# An antibody Fv against a peptidyl-prolyl isomerase

Our starting design was an antibody Fv, modelled against a peptidyl-prolyl cis-trans isomerase.

Target: MTELIIEDINLGTGDEAKAGQEVTVHYTGWLLDGGQKFDSSKDRNQSFSFPLGAGHVIKGWDQGVQGMKVGGVRKLTIPANLGYGARGAGGVIPPNATLVFEVELLAVN

Starting design: VH: QVQLVQSGAEVKKPGSSVKVSCKASGGDFKRQAISWVRQAPGQGLEYLGEVMPYWDLTNYNKKFKGRVTITADKSTSTAYMELSSLRSEDTAVYYCARETALPPLLLDESFYWGQGTMVTVSS VL: DVVMTQSPLSLPVTLGQPASISCRSSQSLLYGNGYSDLNWFQQRPGQSPRRLIYKASIRSSGVPDRFSGSGSGTDFTLKISRVEAEDVGVYYCMQSLEAVITFGQGTKLEIK

Backbone model:
Amino acid sequence: MTELIIEDINLGTGDEAKAGQEVTVHYTGWLLDGGQKFDSSKDRNQSFSFPLGAGHVIKGWDQGVQGMKVGGVRKLTIPANLGYGARGAGGVIPPNATLVFEVELLAVN
Amino acid sequence: QVQLVQSGAEVKKPGSSVKVSCKASGGDFKRQAISWVRQAPGQGLEYLGEVMPYWDLTNYNKKFKGRVTITADKSTSTAYMELSSLRSEDTAVYYCARETALPPLLLDESFYWGQGTMVTVSS
Amino acid sequence: DVVMTQSPLSLPVTLGQPASISCRSSQSLLYGNGYSDLNWFQQRPGQSPRRLIYKASIRSSGVPDRFSGSGSGTDFTLKISRVEAEDVGVYYCMQSLEAVITFGQGTKLEIK
């Protein structure tokens, strides 16, 4: 698998997220293999904000969050080449991992 | 305030084993990768492998396959590196290093290093 | 294994002057969409290494902006715009693309 898969769970009705904007989301992430969760902003009750399209997040997020509308929820299936690659990341993303995220767009600024 | 404190220097005979400990304080140990890197006197850096306690996963440099074992004890927040069948070429400072990531970020993954443990292999 | 080659291996620099260190990899370090998995570390005398740069050009937290990284694919450069006394030490490039991490030989920076 080398392609980003985007599935709209709920379409939003608010402002559209575009590159160059700061977006605020909730998310939950799993490994595709085994379906195990590695993180959720909801478990911390703390939303996550970042400048969209700026390379601050993995490529699959910079591509997959664009076009979401506030109130929407997307499922992103992110192959390793758009994620953390052959090396993985830190203590929670193993090598060559395909990642699954559910992302809820809360705000665009 | 994250610190990695390693066990003290060791002098070993060829053919024996050494086990170096690396105690982590601060942060959430189970979500950290602990890597091991060595530096022979006057030489550069060489990667041995890592452990990811969250998944109970290890990854090894195959140059050391069969001789290196890396483990973690979540209850004591301590990682271990054991090197067997020691040779004089294994004389080095052995470092542990902590890696942390906050997916989906590409932020500065922490690379904090322990103080190093000198292992001397001599007959 | 990916071979990392640094030049120069010894770099005497006058205080306040710029310094530049090159690193070449035996294979491309490009990882999806233009990022290169190239890191720069500083090891001051008697200390453990610390990371200065990751993804070829991104400064780690707390690293002064006089340090900058550039390059892509196989050719990379670390620059120090104005060398300070605290910059003395050995600098290593490191690839983190492959499962087995490899380092350059190191460049010893000294104040002359």
């Amino acid at each position: 698998m080398t392609e980003l898969i985007i599935e709209d769970i709920n379409l939003g009705t608010g402002d559209e997220a575009k590159a160059g904007q700061e977006v605020t989301v909730h998310y939950t992430g799993w490994l595709l293999d085994g379906g195990q969760k590695f993180d959720s902003s909801k478990d911390r009750n703390q939303s996550f904000s970042f400048p969209l399209g700026a390379g601050h997040v993995i490529k699959g997020w910079d591509q997959g969050v664009q076009g979401m509308k506030v109130g929407g929820v997307r499922k992103l299936t992110i192959p390793a080449n758009l994620g953390y690659g052959a090396r993985g990341a830190g203590g929670v993303i193993p090598p060559n991992a395909t990642l699954v995220f559910e992302v809820e767009l809360l705000a665009v600024n | 305030q994250v610190q990695l404190v390693q066990s003290g220097a060791e002098v070993k005979k060829p053919g024996s084993s050494v086990k170096v400990s690396c105690k982590a304080s601060g942060g959430d140990f189970k979500r950290q990768a602990i890597s091991w890197v060595r530096q022979a006197p006057g030489q550069g850096l060489e990667y041995l492998g890592e452990v990811m306690p969250y998944w109970d996963l290890t990854n090894y440099n195959k140059k050391f396959k069969g001789r290196v074992t890396i483990t973690a004890d979540k209850s004591t927040s301590t990682a271990y590196m054991e090197l067997s069948s020691l040779r004089s070429e294994d004389t080095a400072v052995y470092y542990c290093a902590r890696e942390t990531a906050l997916p989906p970020l590409l932020l500065d993954e922490s690379f904090y290093w322990g103080q190093g443990t000198m292992v001397t292999v001599s007959s | 294994d990916v071979v990392m080659t640094q030049s120069p291996l010894s770099l005497p620099v006058t205080l306040g002057q710029p310094a530049s260190i090159s690193c070449r990899s035996s294979q491309s370090l490009l990882y999806g969409n233009g990022y290169s998995d190239l890191n720069w570390f500083q090891q001051r005398p008697g200390q453990s290494p610390r990371r200065l740069i990751y993804k070829a050009s991104i400064r780690s937290s707390g690293v002064p902006d006089r340090f900058s990284g550039s390059g892509s694919g196989t050719d990379f450069t670390l620059k120090i715009s104005r060398v300070e006394a605290e910059d003395v030490g050995v600098y290593y490039c490191m690839q983190s693309l492959e499962a087995v991490i490899t380092f350059g030989q190191g460049t010893k920076l000294e104040i002359k």

Every structure and binding outcome here was computed, and none was measured. Numbering runs sequentially along each chain, and residues without a chain label are the target's.

The CDR-H3 loop placed heavy-chain P104 in a hydrophobic pocket lined by Y27, F48, V57, W61 and F101. Beside it, CDR-H1 and CDR-H2 covered the target loop from G90 to P94, while heavy-chain E50 and E99 formed salt bridges with R87. Each variant was built on the best design so far, which we'll call the template.

## The rim of the site

We begin with heavy-chain R31N and light-chain E98Y. The arginine had hydrogen-bonded to the F38 backbone and rested on V92, while the glutamate grazed R87. Against the template, these swaps sharply lowered predicted affinity. Both new residues made only glancing contact, and heavy-chain M52 and Y54 lost contacts too, suggesting a loosened rim.

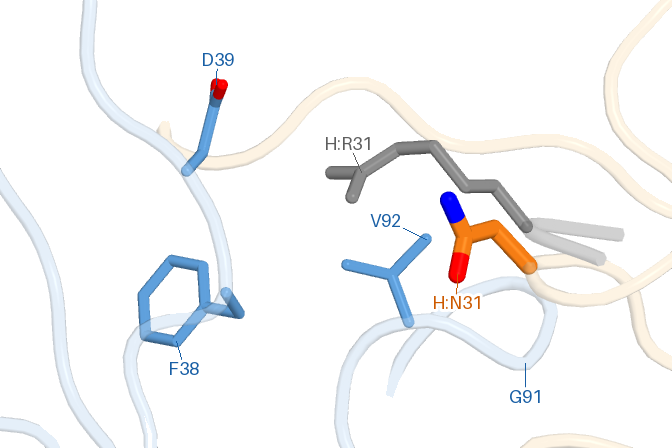
Heavy-chain R31N near F38 and V92, with the old side chain gray, the new one orange and target residues blue. In every panel, a dashed line is a polar contact in that particular model; the description keeps to bonds found in a majority of the models.

Next, heavy-chain R31K replaced the same arginine, and light-chain Y35N removed a tyrosine that lay against G55 and bonded to its backbone. With these in place, the binder was predicted to bind more loosely. The lysine kept V92 but missed F38, and the asparagine found no stable partner. Either loss could have mattered.

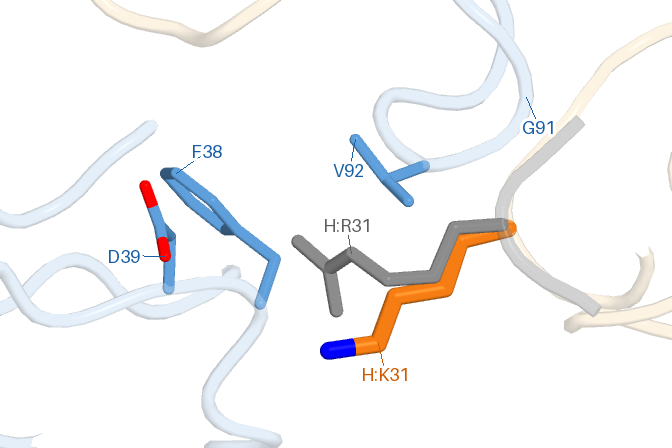
Heavy-chain R31K beside F38, G91 and V92.

## The pocket and its surroundings

Heavy-chain L57V, A101K and L106Y changed residues that had touched, respectively, P94, A89 and the patch of V57, I58 and Y84. The modelled complex formed about as readily, so the template stayed. The valine let go of P94 and the tyrosine lost Y84, but the lysine picked up Y84, perhaps compensating.

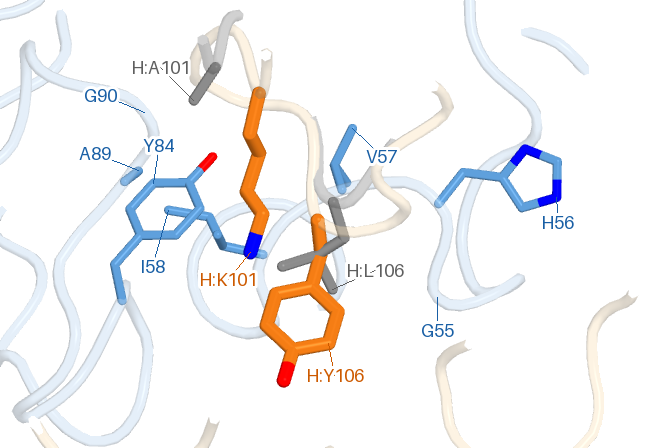
Heavy-chain L106Y and A101K with V57, I58, Y84 and A89.

Now consider heavy-chain E50Y, M52S and P104I, which replaced an R87 salt-bridge partner, a methionine covering G91, V92 and P94, and the pocket proline. This binder was expected to grip far less firmly. The salt bridge vanished, the serine bonded to the G91 backbone, and the isoleucine sat against F38, V92 and I93. Leaving the pocket was probably costly, although no swap was tested alone.

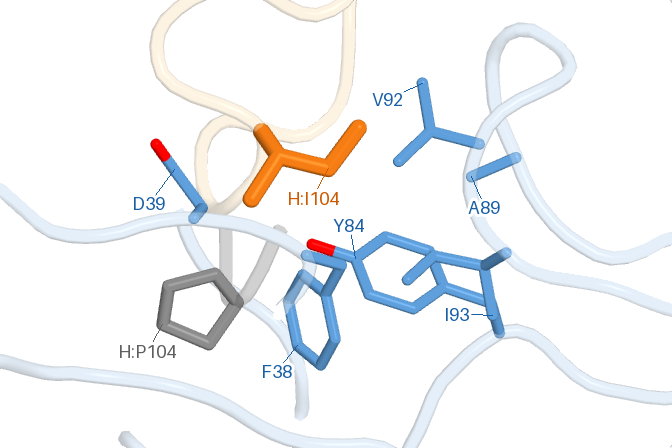
Heavy-chain P104I near F38, V92 and I93, with the old binder laid onto the new pose.

Another variant combined heavy-chain S35K, L57I and P104L, where the old residues had brushed R87, touched P94 and filled the pocket. The combination severely compromised predicted affinity. It could not be placed reliably on the target, so we have no contacts to explain why.

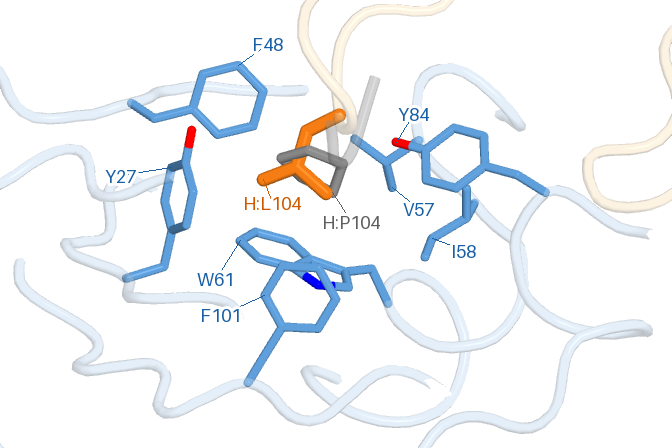
Heavy-chain P104L with Y27, F48, W61 and F101.

Heavy-chain L105R changed a leucine that leaned on F48 and bonded through its backbone to Y84. It raised predicted affinity above the baseline and became the template. The arginine kept those interactions, despite approaching the like-charged R44. Its long stem may have stood in for leucine while its tip suited a partly polar edge, but the contacts did not clearly explain the gain.

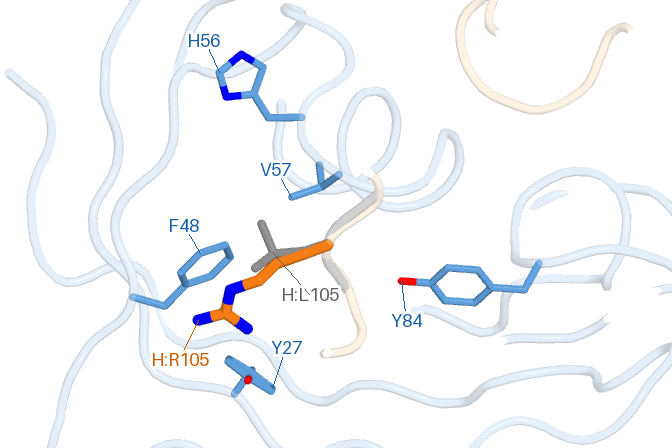
Heavy-chain L105R among Y27, F48 and Y84.

Heavy-chain R105W then put an indole in place of that arginine on F48. With it, the modelled binder bound much more loosely. Tryptophan reached further, to F50, H56 and V57, but heavy-chain P104 lost F101 and light-chain L97 lost a backbone bond to R87. The extra bulk may have unseated the binder.

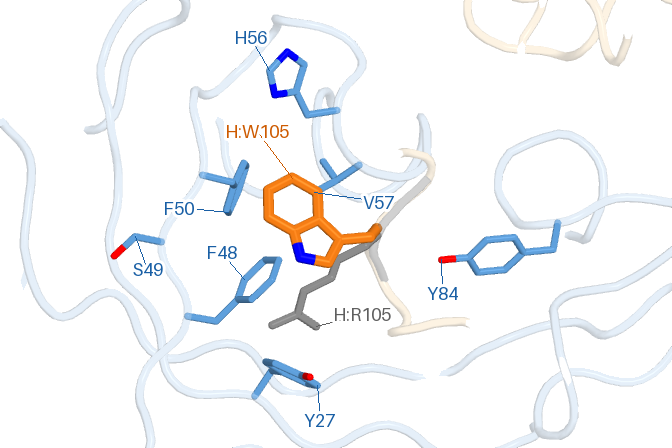
Heavy-chain R105W with F48, F50, H56 and V57.

Heavy-chain Q32Y, R105S and L106P came together. The glutamine had skimmed G91, the arginine lay on F48, and the leucine's backbone bonded to that of H56. Upon these swaps, the complex was predicted to form far less readily. The tyrosine stayed peripheral, serine gave up F48, and proline, which has no amide hydrogen, lost the H56 bond. Those losses were the likely cause.

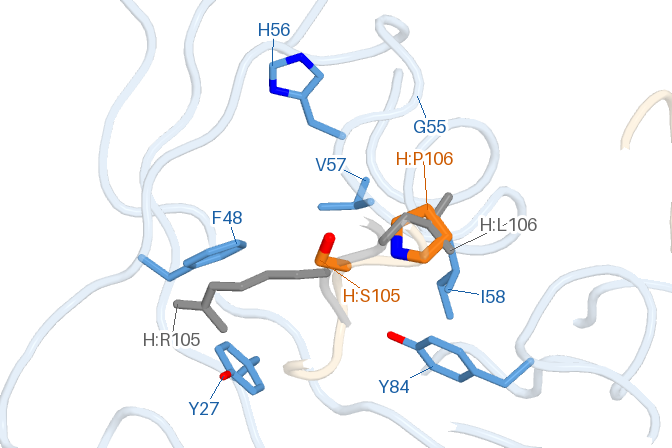
Heavy-chain L106P and R105S near F48, H56 and Y84.

What about heavy-chain L102P, where leucine only grazed Y84? It yielded a binder computed to grip less firmly. Proline grazed Y84 too, but heavy-chain A101 came away from A89, possibly because the stiffer backbone reshaped the loop.

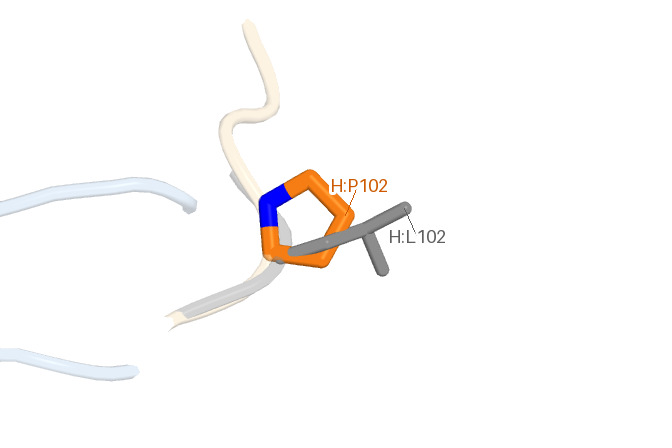
Heavy-chain L102P, with no target residue close enough to draw.

## The flanking loops

Heavy-chain Y54M removed a hydrogen bond to the K37 backbone, and light-chain I101L altered a residue resting on R87. The pair boosted predicted affinity and entered the template. Leucine stayed on R87, while methionine merely skimmed G91 and V92. The contacts offered no clear reason, and neither swap can take sole credit.

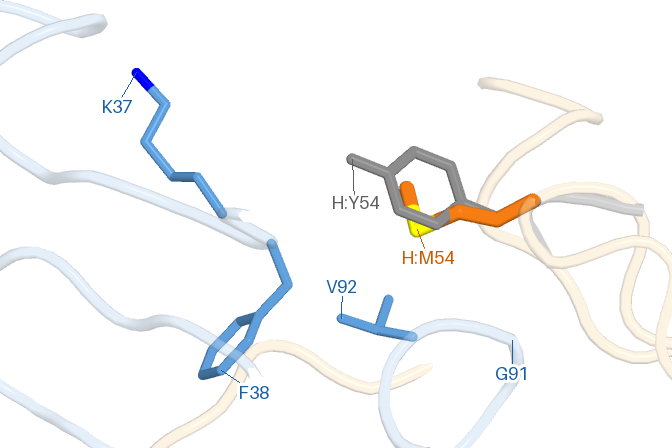
Heavy-chain Y54M near K37, G91 and V92.

Heavy-chain R31K returned, now with heavy-chain L102R and light-chain Y31D. The old arginine had held F38 and V92, the leucine had no lasting contact, and the tyrosine bonded to the backbones of A80 and G85. Predicted affinity rose over the template, and all three were carried forward.

The lysine kept V92 and made a backbone bond with G91, the new arginine lay near R44, and the aspartate had no steady partner. Light-chain N33 gained bonds to the K59 and G83 backbones, while heavy-chain P103 lost its bond to Y27. The loops may have resettled favorably. Notice that the same lysine had earlier belonged to a poorer variant, so its own effect remained unknown.

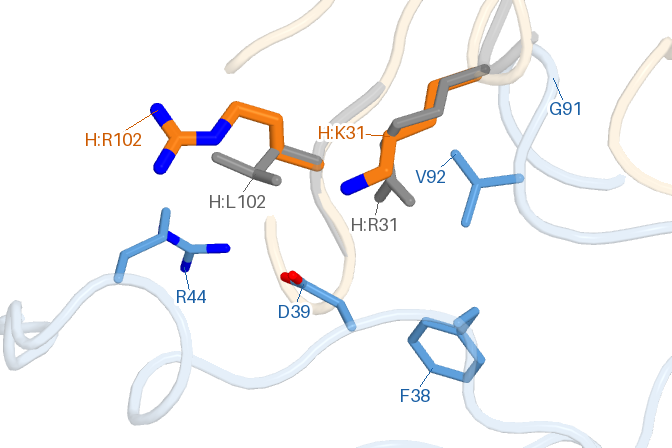
Heavy-chain R31K and L102R with F38, R44, G91 and V92.

Heavy-chain M52Y replaced the methionine lying along G91 through P94. With this swap, the binder was expected to bind much as before, and the template was unchanged. Tyrosine kept G91 and P94 and bonded to the R87 backbone, perhaps offsetting reduced packing and the loss of the heavy-chain K31 bond to G91.

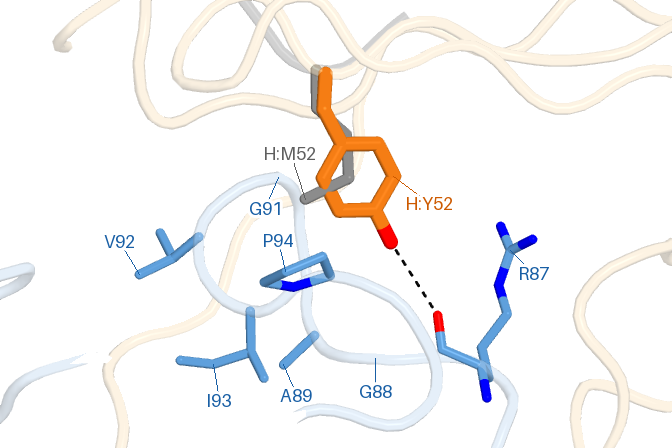
Heavy-chain M52Y beside R87, G91 and P94.

Heavy-chain N59L changed a residue that just reached P95, and light-chain N33D changed the partner of K59 and G83. The modelled complex formed less readily. Leucine made no lasting contact, aspartate only brushed K59, and heavy-chain K31 again lost its G91 bond. Aspartate's side chain cannot donate hydrogen bonds as asparagine's does, which plausibly contributed.

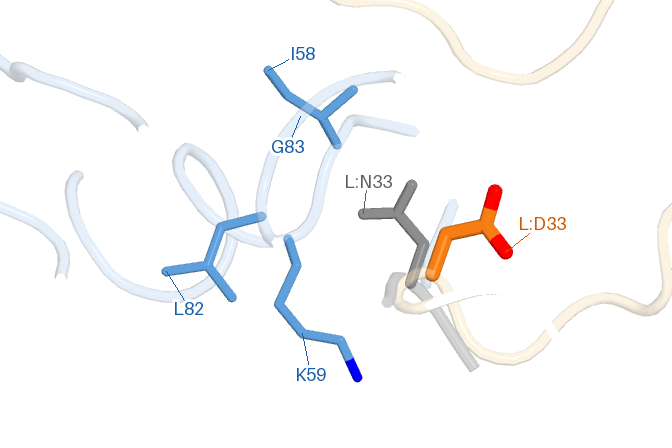
Light-chain N33D near K59 and G83.

## The pocket's edges and the neighboring loop

Heavy-chain K31I, M52H and L106Y replaced two residues on the loop around V92 and the leucine over V57, I58 and Y84. The resulting binder gripped less firmly in the prediction. Isoleucine and tyrosine preserved the old contacts, but histidine withdrew to G90 and G91. Within CDR-H3, contacts with Y27, H56 and I58 also thinned, so the cost may have been spread across both regions.

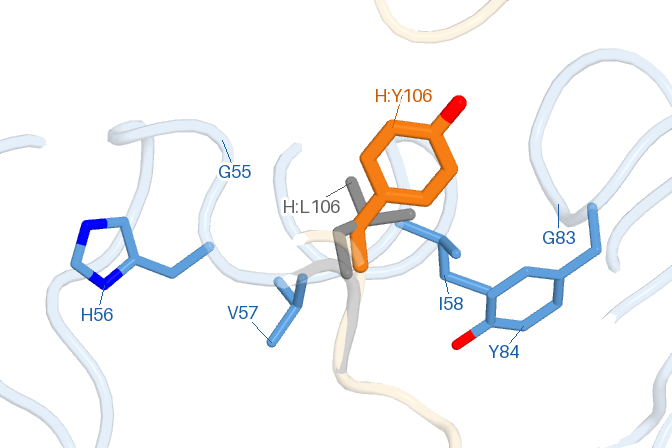
Heavy-chain L106Y with H56, V57, I58 and Y84.

Heavy-chain M52W and L106I revisited that methionine and leucine, while light-chain N33K replaced the asparagine bonded to K59 and G83. Together they badly compromised computed affinity. Tryptophan lost V92 and P94, isoleucine lost Y84, and lysine made only faint contact. Neighboring heavy-chain contacts slipped as well, suggesting that several disruptions added up.

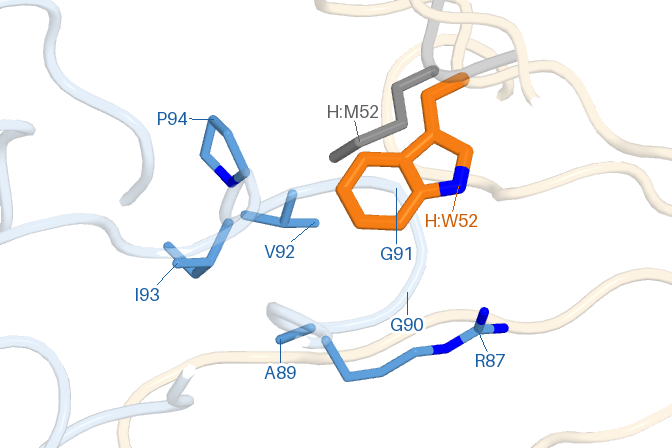
Heavy-chain M52W along the target loop from G90 to P94.

Heavy-chain R102K exchanged the arginine near R44 for another positive residue. Predicted affinity stayed about at baseline, and the template kept arginine. Lysine had no stable contact, which suggests that sitting near R44 mattered little.

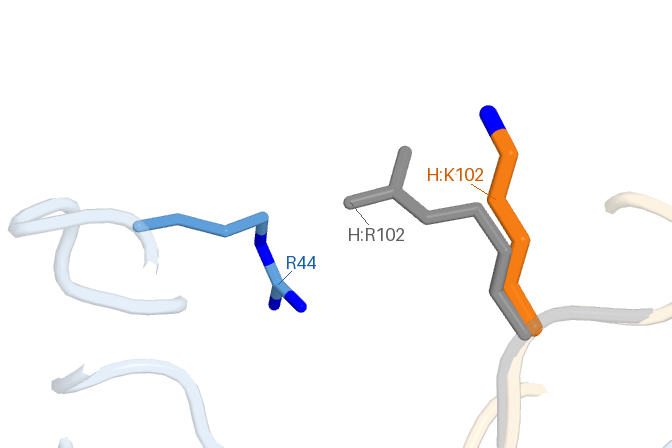
Heavy-chain R102K and the target's R44.

## The whole interface

The best design carried heavy-chain R31K, Y54M, L102R and L105R with light-chain Y31D and I101L. It was predicted to bind far better than the start, with a confidently modelled interface.

Its sequence: VH: QVQLVQSGAEVKKPGSSVKVSCKASGGDFKKQAISWVRQAPGQGLEYLGEVMPMWDLTNYNKKFKGRVTITADKSTSTAYMELSSLRSEDTAVYYCARETARPPRLLDESFYWGQGTMVTVSS VL: DVVMTQSPLSLPVTLGQPASISCRSSQSLLDGNGYSDLNWFQQRPGQSPRRLIYKASIRSSGVPDRFSGSGSGTDFTLKISRVEAEDVGVYYCMQSLEAVLTFGQGTKLEIK

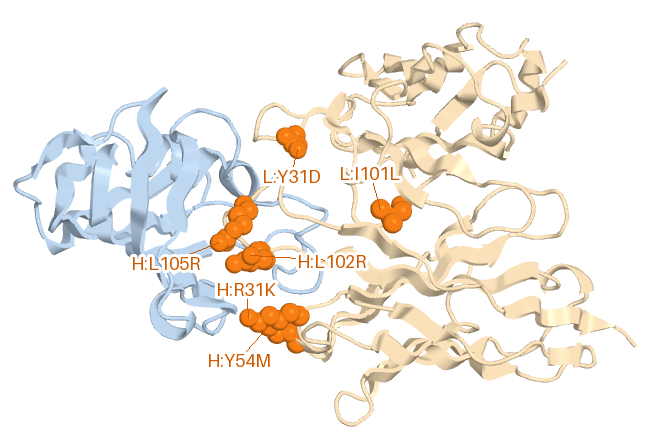
The whole complex, with the target pale blue, the binder pale orange and side chains that differ from the start as orange spheres.

So what does this target want? The predictions favored a CDR-H3 with heavy-chain P103 against F38 and Y84 and heavy-chain P104 in the aromatic pocket. At heavy-chain 105, arginine did better than leucine and much better than tryptophan. Heavy-chain 106 appeared to need a hydrophobic side chain and a backbone able to bond with H56.

Around that core, the favored design kept heavy-chain M52 and W55 on the loop around V92, with tyrosine tolerated in place of the methionine. Acidic heavy-chain E50 and E99 faced R87, and light-chain N33 and Y35 offered hydrogen bonds to the target's backbone.

The predictions argued against tryptophan at heavy-chain 105 and proline at heavy-chain 102. They also discouraged replacing the pocket proline, putting proline at heavy-chain 106 or removing those light-chain donors, though that advice rests on swaps made in combination.